# Substitutions in a minibinder against a Prosthecobacter nucleotidyltransferase domain-containing protein

The target is a nucleotidyltransferase domain-containing protein from Prosthecobacter sp.

Target sequence: MVAKQDIEEYCQRIAREFRPERIILFGSHAYGTPDENSDVDLMVVMPRQPGSRQEQDIQIRRRVQADFPVDLLVRDPLEVAQRLRENDTFMQVVTQHGRVMYENRHA

Starting binder: MLEAFNELMDLYRNARNYGEEAFFSRLQEISNEFYRAVAREVKDPEERRIARKMFDEVARRAIELWRSFQ

Structure prediction before any mutation:
Amino acid sequence: MVAKQDIEEYCQRIAREFRPERIILFGSHAYGTPDENSDVDLMVVMPRQPGSRQEQDIQIRRRVQADFPVDLLVRDPLEVAQRLRENDTFMQVVTQHGRVMYENRHA
Amino acid sequence: MLEAFNELMDLYRNARNYGEEAFFSRLQEISNEFYRAVAREVKDPEERRIARKMFDEVARRAIELWRSFQ
């Protein structure tokens, strides 16, 4: 089973390398006791680079390798804010039931 | 889908209070509502996949927790 400390260290490595606005843990690891095969679900909130979301998540995975299965979503802060203003239900679940693992307070 | 997910979390947190028929009937009702809401409300295919995956994981844990009280 993936330890909370391992998830925290992974998030800290992402934060050092990419300096996102936030990293949010969601999914079973955020909500309760995960099982042995649960993916670690992370949303990395950082400005979108020209290109696709897949390219940014691939860049993170290459630069900061995890010892456990990770689902990464990279989302632009302006998109996150707008979707929350519109009551987007997926974004509400992520933010309301997720745990903030990293937040850049000196933006 | 948020309401259905909140209902799943409530079922999980209160699993001790449910008999077998009530628990699985409620879980089925919540599951039906959640999957319909995901299809209706979540546009991005990757987000739909992840939403369904995380619901299924919490539902499985709820069943395991409920069994531990029997």
């Amino acid at each position: 089973m993936v330890a909370k400390q391992d998830i925290e260290e992974y998030c800290q490595r992402i934060a050092r390398e990419f300096r996102p606005e936030r990293i949010i843990l969601f999914g079973s690891h955020a909500y309760g006791t995960p099982d042995e095969n649960s993916d670690v679900d992370l949303m990395v909130v950082m400005p979108r680079q020209p290109g696709s979301r897949q390219e940014q998540d691939i860049q993170i995975r290459r630069r900061v390798q995890a010892d456990f299965p990770v689902d990464l979503l990279v989302r632009d802060p302006l998109e996150v804010a707008q979707r929350l203003r519109e009551n987007d239900t997926f974004m509400q679940v992520v933010t309301q039931h997720g745990r903030v693992m990293y937040e850049n307070r000196h933006a | 889908m948020l309401e259905a997910f909140n209902e799943l979390m409530d079922l999980y947190r209160n699993a001790r209070n449910y008999g077998e028929e009530a628990f699985f009937s409620r879980l089925q009702e919540i599951s039906n509502e959640f999957y319909r809401a995901v299809a209706r409300e979540v546009k991005d295919p990757e987000e739909r996949r992840i939403a369904r995956k995380m619901f299924d994981e919490v539902a499985r844990r709820a069943i395991e927790l409920w069994r531990s009280f029997q």

All structures and binding outcomes here are computed predictions, not measurements.

## E to Q at position 41, E to M at position 47

Binder E41, in helix 2, hydrogen bonds to target T89. Binder E47, in helix 3, forms salt bridges with target R75 and R83 and rests against F90.

On this prediction, the pair would make binding much weaker. The variant has no reliable placement, so its contacts are unknown. Q can still hydrogen bond, whereas M cannot pair with arginine, making position 47 the likelier cause. The starting design remains the running best.

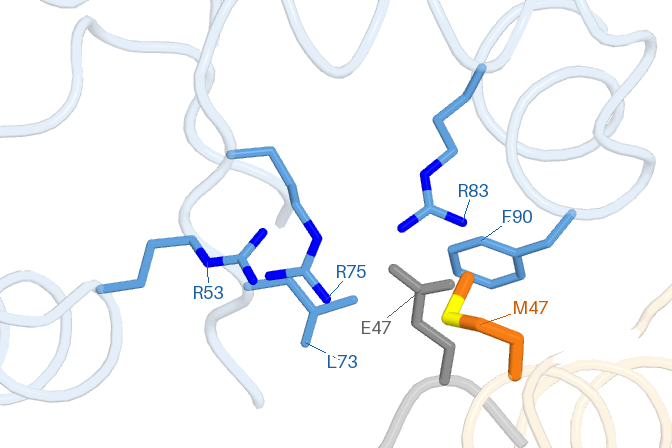
E to M at position 47 near target R75, R83 and F90, with the old side chain gray, the new one orange and target residues blue. Here and below, any dashes link polar atoms that lie close in one sampled model; the text follows the consensus of the predictions, so the two can differ.

## N to Q at position 6, E to T at position 41, D to K at position 44, K to E at position 53

Binder N6, in helix 1, hydrogen bonds to target H97, and binder E41 to T89. The binder's loop residue D44 pairs with target R75, and its K53, in helix 3, with D39, D41 and D71.

Our model suggests that these substitutions severely hinder recognition of the target, and it finds no dependable complex. Both charge reversals would put like charges together, a plausible cause, though neither is tested alone.

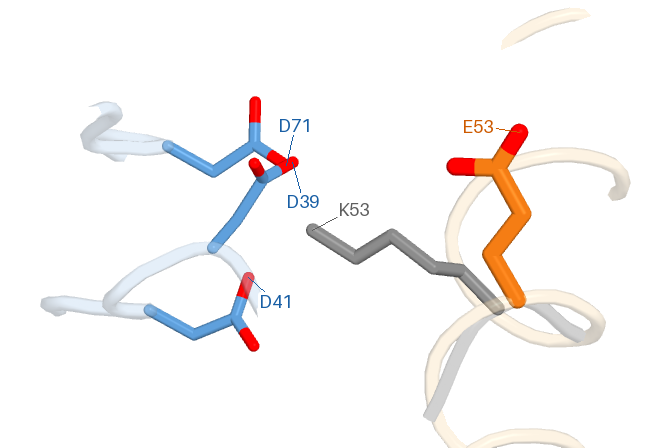
K to E at position 53, overlaid on the earlier pose, with target D39, D41 and D71.

## M to I at position 1, L to T at position 2

At the binder's N terminus, M1 lies against target T89, F90 and V93, and L2 against Q92, V93 and Q96.

Carrying these substitutions, the binder is probably much weaker than the running best. Binder I1 keeps T89 and V93 but loses F90. Binder T2 trades the leucine's packing for a hydrogen bond to the target's T89 backbone, and binder F5 loses V93. Shorter, β-branched side chains seem to cover this surface poorly.

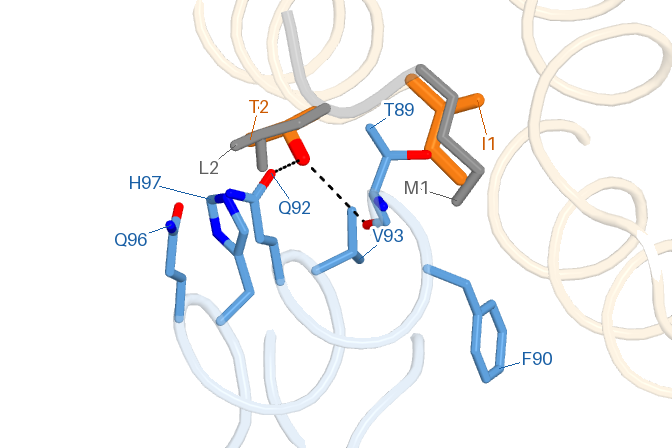
M to I at position 1 and L to T at position 2, with target T89, F90, Q92, V93 and Q96.

## M to S at position 9, V to L at position 42, E to R at position 46, E to P at position 47

Binder M9 grazes target Y31 and H97, and the binder's loop residue V42 grazes F90. Binder E46 lies against target L73, beside E47 and its arginine partners.

Against the running best, the predicted outcome is a large loss, with no trustworthy pose. Replacing both acids and adding an arginine probably spoils the charge match with target R75 and R83. Proline may also disturb the start of helix 3.

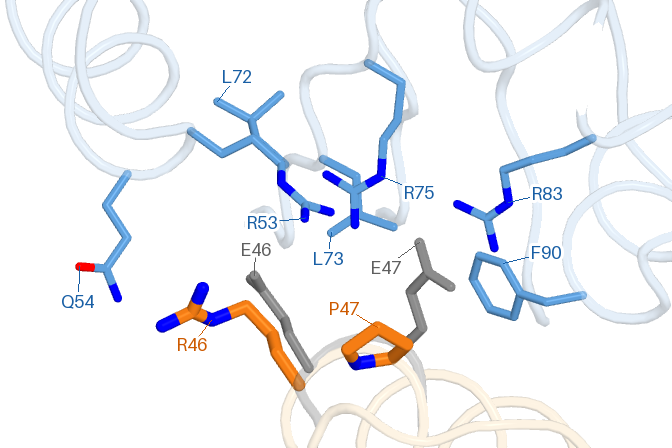
E to R at position 46 and E to P at position 47, overlaid on the earlier pose, with target L73, R75, R83 and F90.

## E to D at position 47, R to A at position 61

Binder E47 bridges target R75 and R83. Binder R61, late in helix 3, packs against target T33 and hydrogen bonds to its backbone.

On this prediction, the pair would make binding weaker. Binder D47 keeps the salt bridges and the F90 contact, while target R75 switches from binder D44 to E46. Binder A61 still touches T33, without the hydrogen bond. Keeping an acid at 47 may preserve the pose, but either the shorter acid or the smaller residue at 61 could explain the loss.

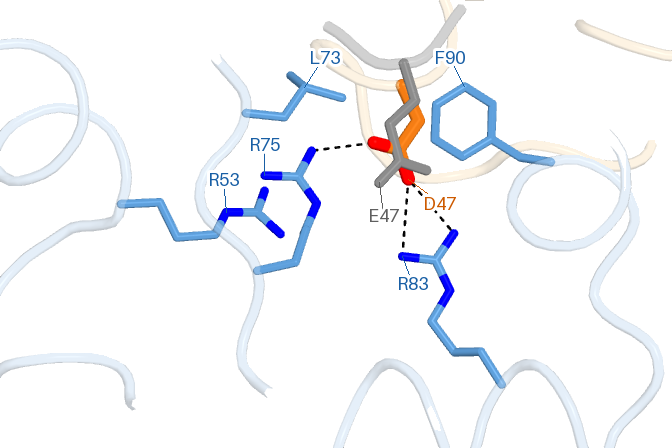
E to D at position 47, with target R75, R83 and F90.

## N to T at position 6, E to K at position 57

Binder N6 hydrogen bonds to target H97. Binder E57, in helix 3, touches and hydrogen bonds to target S28, close to the like-charged D41.

Our model suggests that the pair hinders recognition of the target. Binder T6 keeps its hydrogen bond, while K57 leaves target S28 for S38 and the N37 backbone. The S28 interaction may be worth more than relief from repulsion, though threonine could also suit helix 1 poorly.

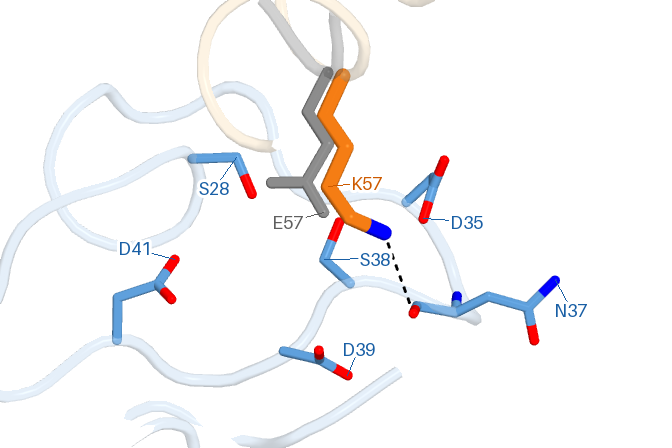
E to K at position 57, with target S28, N37, S38 and D41.

## F to L at position 5, E to L at position 47, R to Q at position 49, V to L at position 58

Binder F5 nestles against target Y31, V93 and H97, and binder V58 also meets Y31. Binder E47 pairs with target R75 and R83, and binder R49 with D71.

With these substitutions, the binder is probably far weaker than the running best. Its placement is unresolved. Neutralizing positions 47 and 49 removes complementary charges, a likely cost that obscures the effect of the hydrophobic swaps.

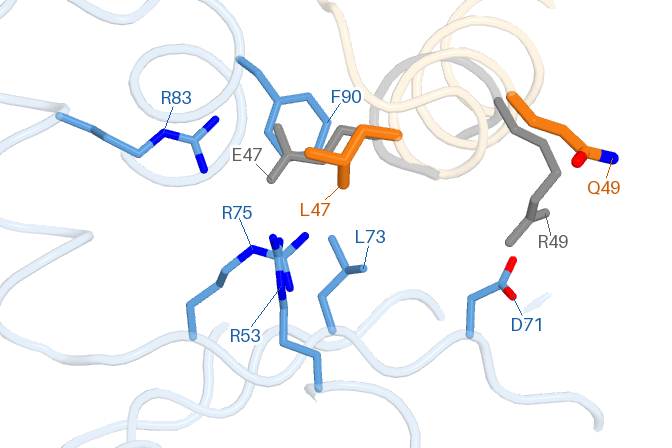
E to L at position 47 and R to Q at position 49, overlaid on the earlier pose, with target D71, R75, R83 and F90.

## L to F at position 2, R to Y at position 61

Binder L2 sits against target Q92, V93 and Q96. Binder R61 contacts target T33 and hydrogen bonds to its backbone.

Compared with the running best, the predicted outcome is a gain. Binder F2 keeps the leucine's contacts and adds target T89. Binder Y61 packs against T33 without the hydrogen bond, and binder I50 picks up D71. Broader aromatic surfaces may fit better at either site. Both substitutions enter the running best.

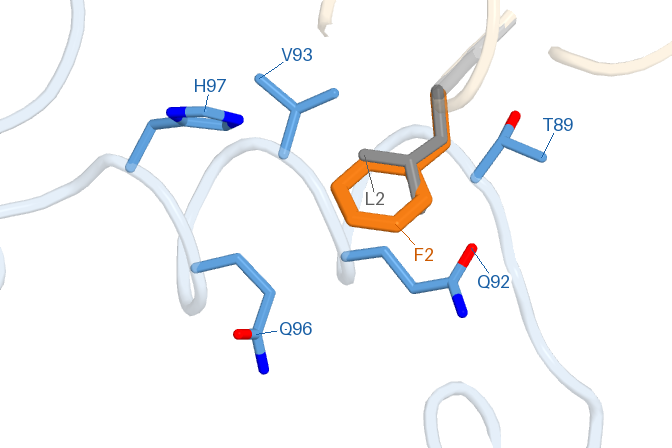
L to F at position 2, with target T89, Q92, V93 and Q96.

## E to K at position 47, A to Y at position 51

Binder E47 and A51, a helical turn apart, both touch target F90, and E47 also pairs with R75 and R83.

On this prediction, the pair would make binding much weaker. No credible pose emerges. Lysine would face the target's arginines, and tyrosine may crowd its F90.

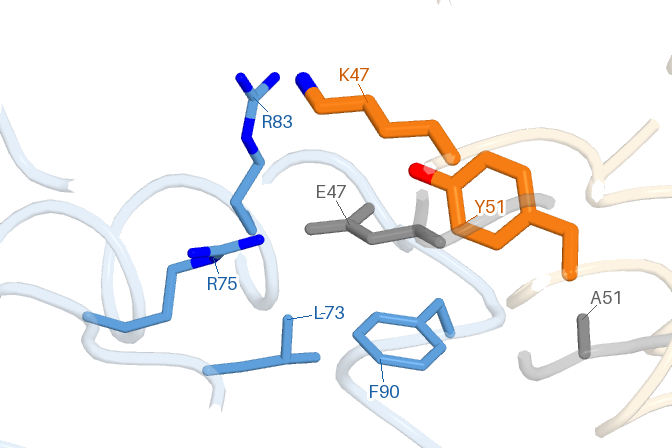
E to K at position 47 and A to Y at position 51, with target L73, R75, R83 and F90.

## N to Y at position 6, Y to R at position 61

Binder N6 hydrogen bonds to target H97, and binder Y61 rests on target T33.

Our model suggests that these substitutions hinder recognition of the target. Binder Y6 keeps the hydrogen bond and packs against H97, while binder R61 still touches T33 and bonds to the T33 and P34 backbone. However, binder F5 loses target H97, M9 loses Y31 and V42 loses F90, and binder E47 approaches the target's acidic E79. The new bonds apparently fail to offset the disturbed packing.

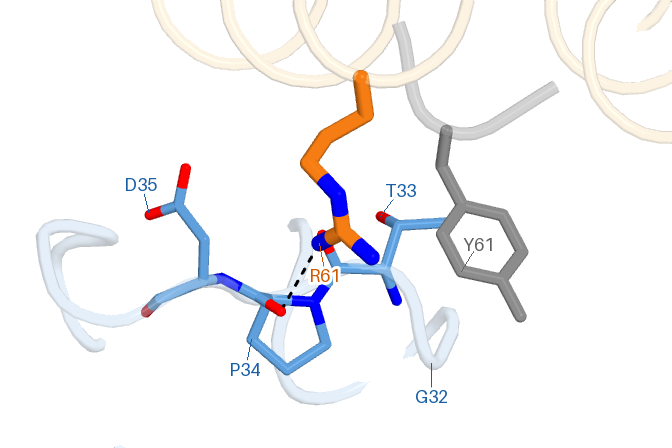
Y to R at position 61, with target G32, T33, P34 and D35.

## E to L at position 47, K to E at position 53

Binder E47 faces target R75 and R83, while binder K53 faces target D39, D41 and D71.

Carrying this pair, the binder is probably much weaker than the running best, and it cannot be placed reliably. Helix 3 gives up its match to both a basic and an acidic patch, and either loss might suffice.

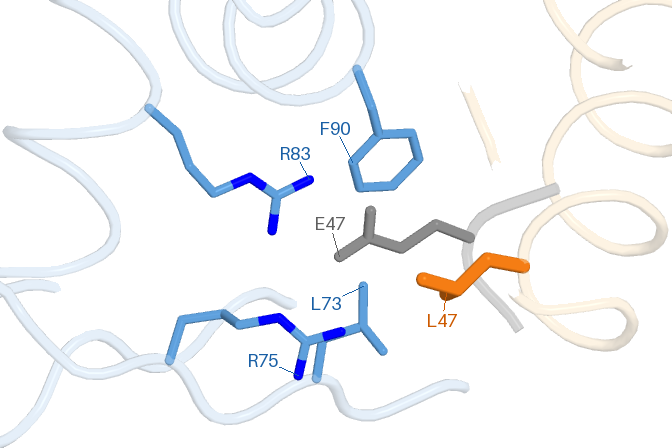
E to L at position 47, overlaid on the earlier pose, with target L73, R75, R83 and F90.

## E to K at position 47, R to A at position 49

Binder E47 forms salt bridges with target R75 and R83, and binder R49 with target D71.

The predicted outcome, relative to the running best, is a large loss, leaving the pose uncertain. Repulsion at position 47 is the likely reason, perhaps compounded by alanine leaving target D71 without its arginine partner.

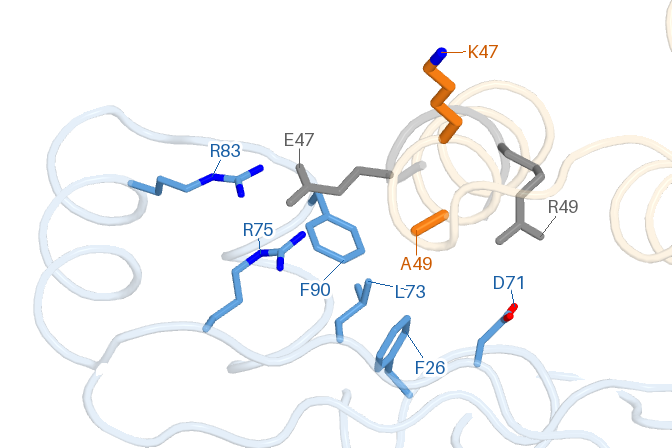
E to K at position 47 and R to A at position 49, with target D71, R75, R83 and F90.

## N to S at position 6, M to I at position 54

Binder N6 hydrogen bonds to target H97. Binder M54, midway along helix 3, lies across target F26, G27 and Y31.

On this prediction, the pair would make binding stronger. Binder S6 keeps the hydrogen bond, and I54 keeps the methionine's contacts while adding target D41. Binder F2 shifts from target T89 to H97, F5 loses H97, and E57 gains S38. More compact side chains may seat the helices better, although the contacts single out neither substitution. Both join the running best.

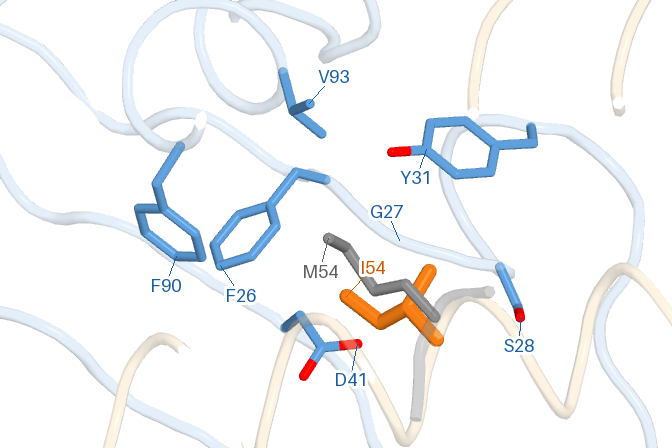
M to I at position 54, with target F26, G27, Y31 and D41.

## I to V at position 50, Y to R at position 61

Binder I50, in helix 3, touches target F26, D71 and L73. Binder Y61 lies against target T33.

Our model suggests that the pair hinders recognition of the target. Binder V50 retains only F26, and binder M9 loses H97. Binder R61 bonds to the target's T33 backbone and touches T33 and D35. Restoring this arginine has again accompanied a loss, hinting that tyrosine suits the site better, though the reduced packing at 50 may contribute.

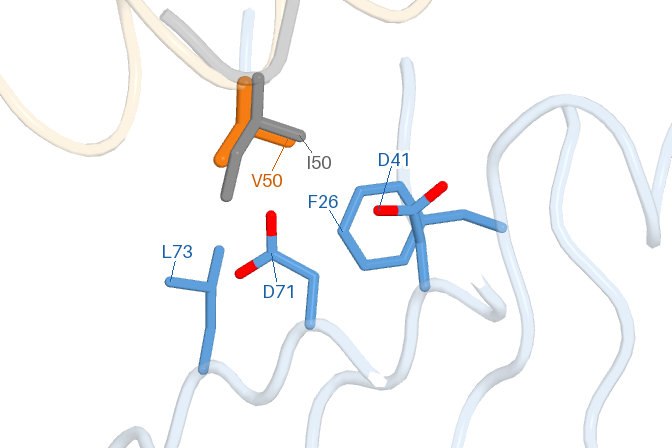
I to V at position 50, with target F26, D71 and L73.

## S to Q at position 6, E to M at position 47, A to Y at position 51, I to Y at position 54

Binder S6 hydrogen bonds to target H97, and binder E47 pairs with R75 and R83. Binder A51 meets target F90, and binder I54 covers F26, G27, Y31 and D41.

With these substitutions, the binder is probably far weaker than the running best. No convincing complex forms in the model. The tyrosines may overfill the interface, but losing the acid at 47 could be enough.

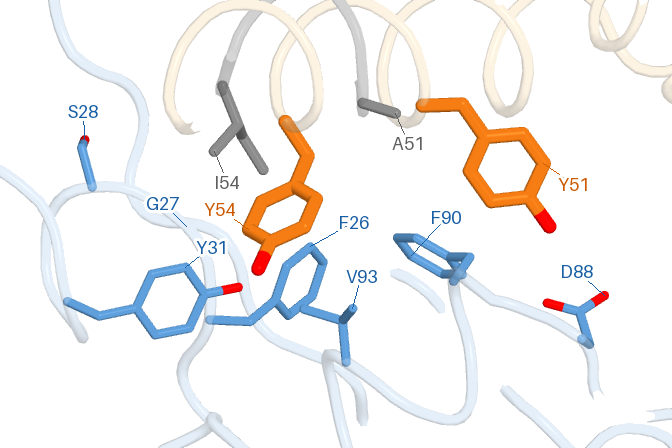
A to Y at position 51 and I to Y at position 54, with target F26, G27, Y31 and F90.

## F to Y at position 2, M to L at position 9, I to V at position 50, A to G at position 51

Binder F2 covers target Q92, V93, Q96 and H97, and binder M9 touches Y31 and H97. Binder I50 meets target F26, D71 and L73, and binder A51 meets F90.

Set against the running best, the predicted outcome is a gain. Binder Y2 keeps the phenylalanine's contacts and adds packing and a backbone hydrogen bond with target T89. Binder L9 keeps the methionine's partners. Binder V50 now touches target F26 and F90, while G51 only brushes F90. Binder V42 loses target F90, I54 loses D41 and E57 loses S38.

Valine at 50 appeared earlier in a weaker predicted binder, so its value may depend on context, with glycine perhaps making room for target F90. No substitution is isolated, and all are carried forward.

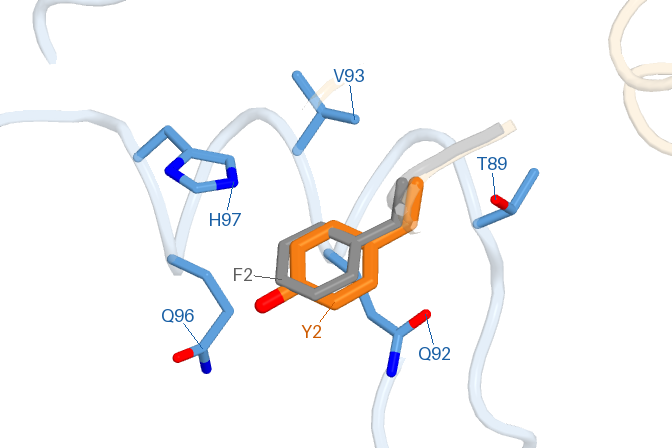
F to Y at position 2, with target T89, Q92, V93, Q96 and H97.

## E to D at position 46, E to M at position 47

Binder E46 touches target L73 and now pairs with R75. Binder E47 bridges target R75 and R83 and touches F90, despite the nearby acids E79 and D88.

On this prediction, the pair would make binding much weaker, with no settled pose. Aspartate preserves the charge at 46, so the missing acid at 47 is again the likelier cause.

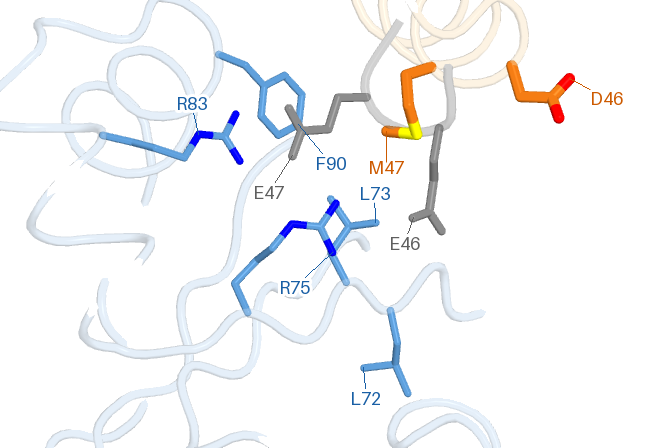
E to D at position 46 and E to M at position 47, overlaid on the earlier pose, with target L73, R75, R83 and F90.

## The final design

The best design overall carries L to Y at position 2, N to S at position 6, M to L at position 9, I to V at position 50, A to G at position 51, M to I at position 54 and R to Y at position 61. It is predicted to bind far better than the start, through a confidently modelled interface.

Final binder: MYEAFSELLDLYRNARNYGEEAFFSRLQEISNEFYRAVAREVKDPEERRVGRKIFDEVARYAIELWRSFQ

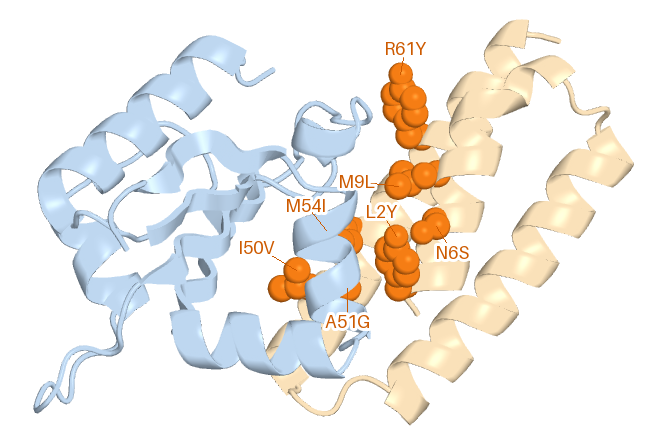
The final complex, with the target pale blue, the binder pale orange and side chains that differ from the start as orange spheres.

## What this target wants from a binder

The predictions most consistently favor an acid at binder position 47, facing target R75 and R83. Every variant without one loses its pose, although each also carries other substitutions. The best design supports it with acids at 44 and 46, and keeps binder R49 and K53 against the target's D39, D41 and D71 patch. Binder E57 hydrogen bonds to target S28, and binder R60 pairs with D35.

At the N-terminal end, the predictions favor M at 1, an aromatic residue at 2, and hydrophobic residues at 5 and 9, together covering target Y31, T89, V93 and H97. A small polar residue at 6 maintains the hydrogen bond to H97. Along helix 3, they favor compact residues at 50, 51 and 54 against target F26, G27 and F90, and tyrosine at 61 against T33.

They argue against removing or reversing the paired charges, shortening the N-terminal side chains, and placing bulky rings at 51 or 54. Because the substitutions come in groups, these preferences are inferences, and a new hydrogen bond alone is a poor guide to a predicted gain.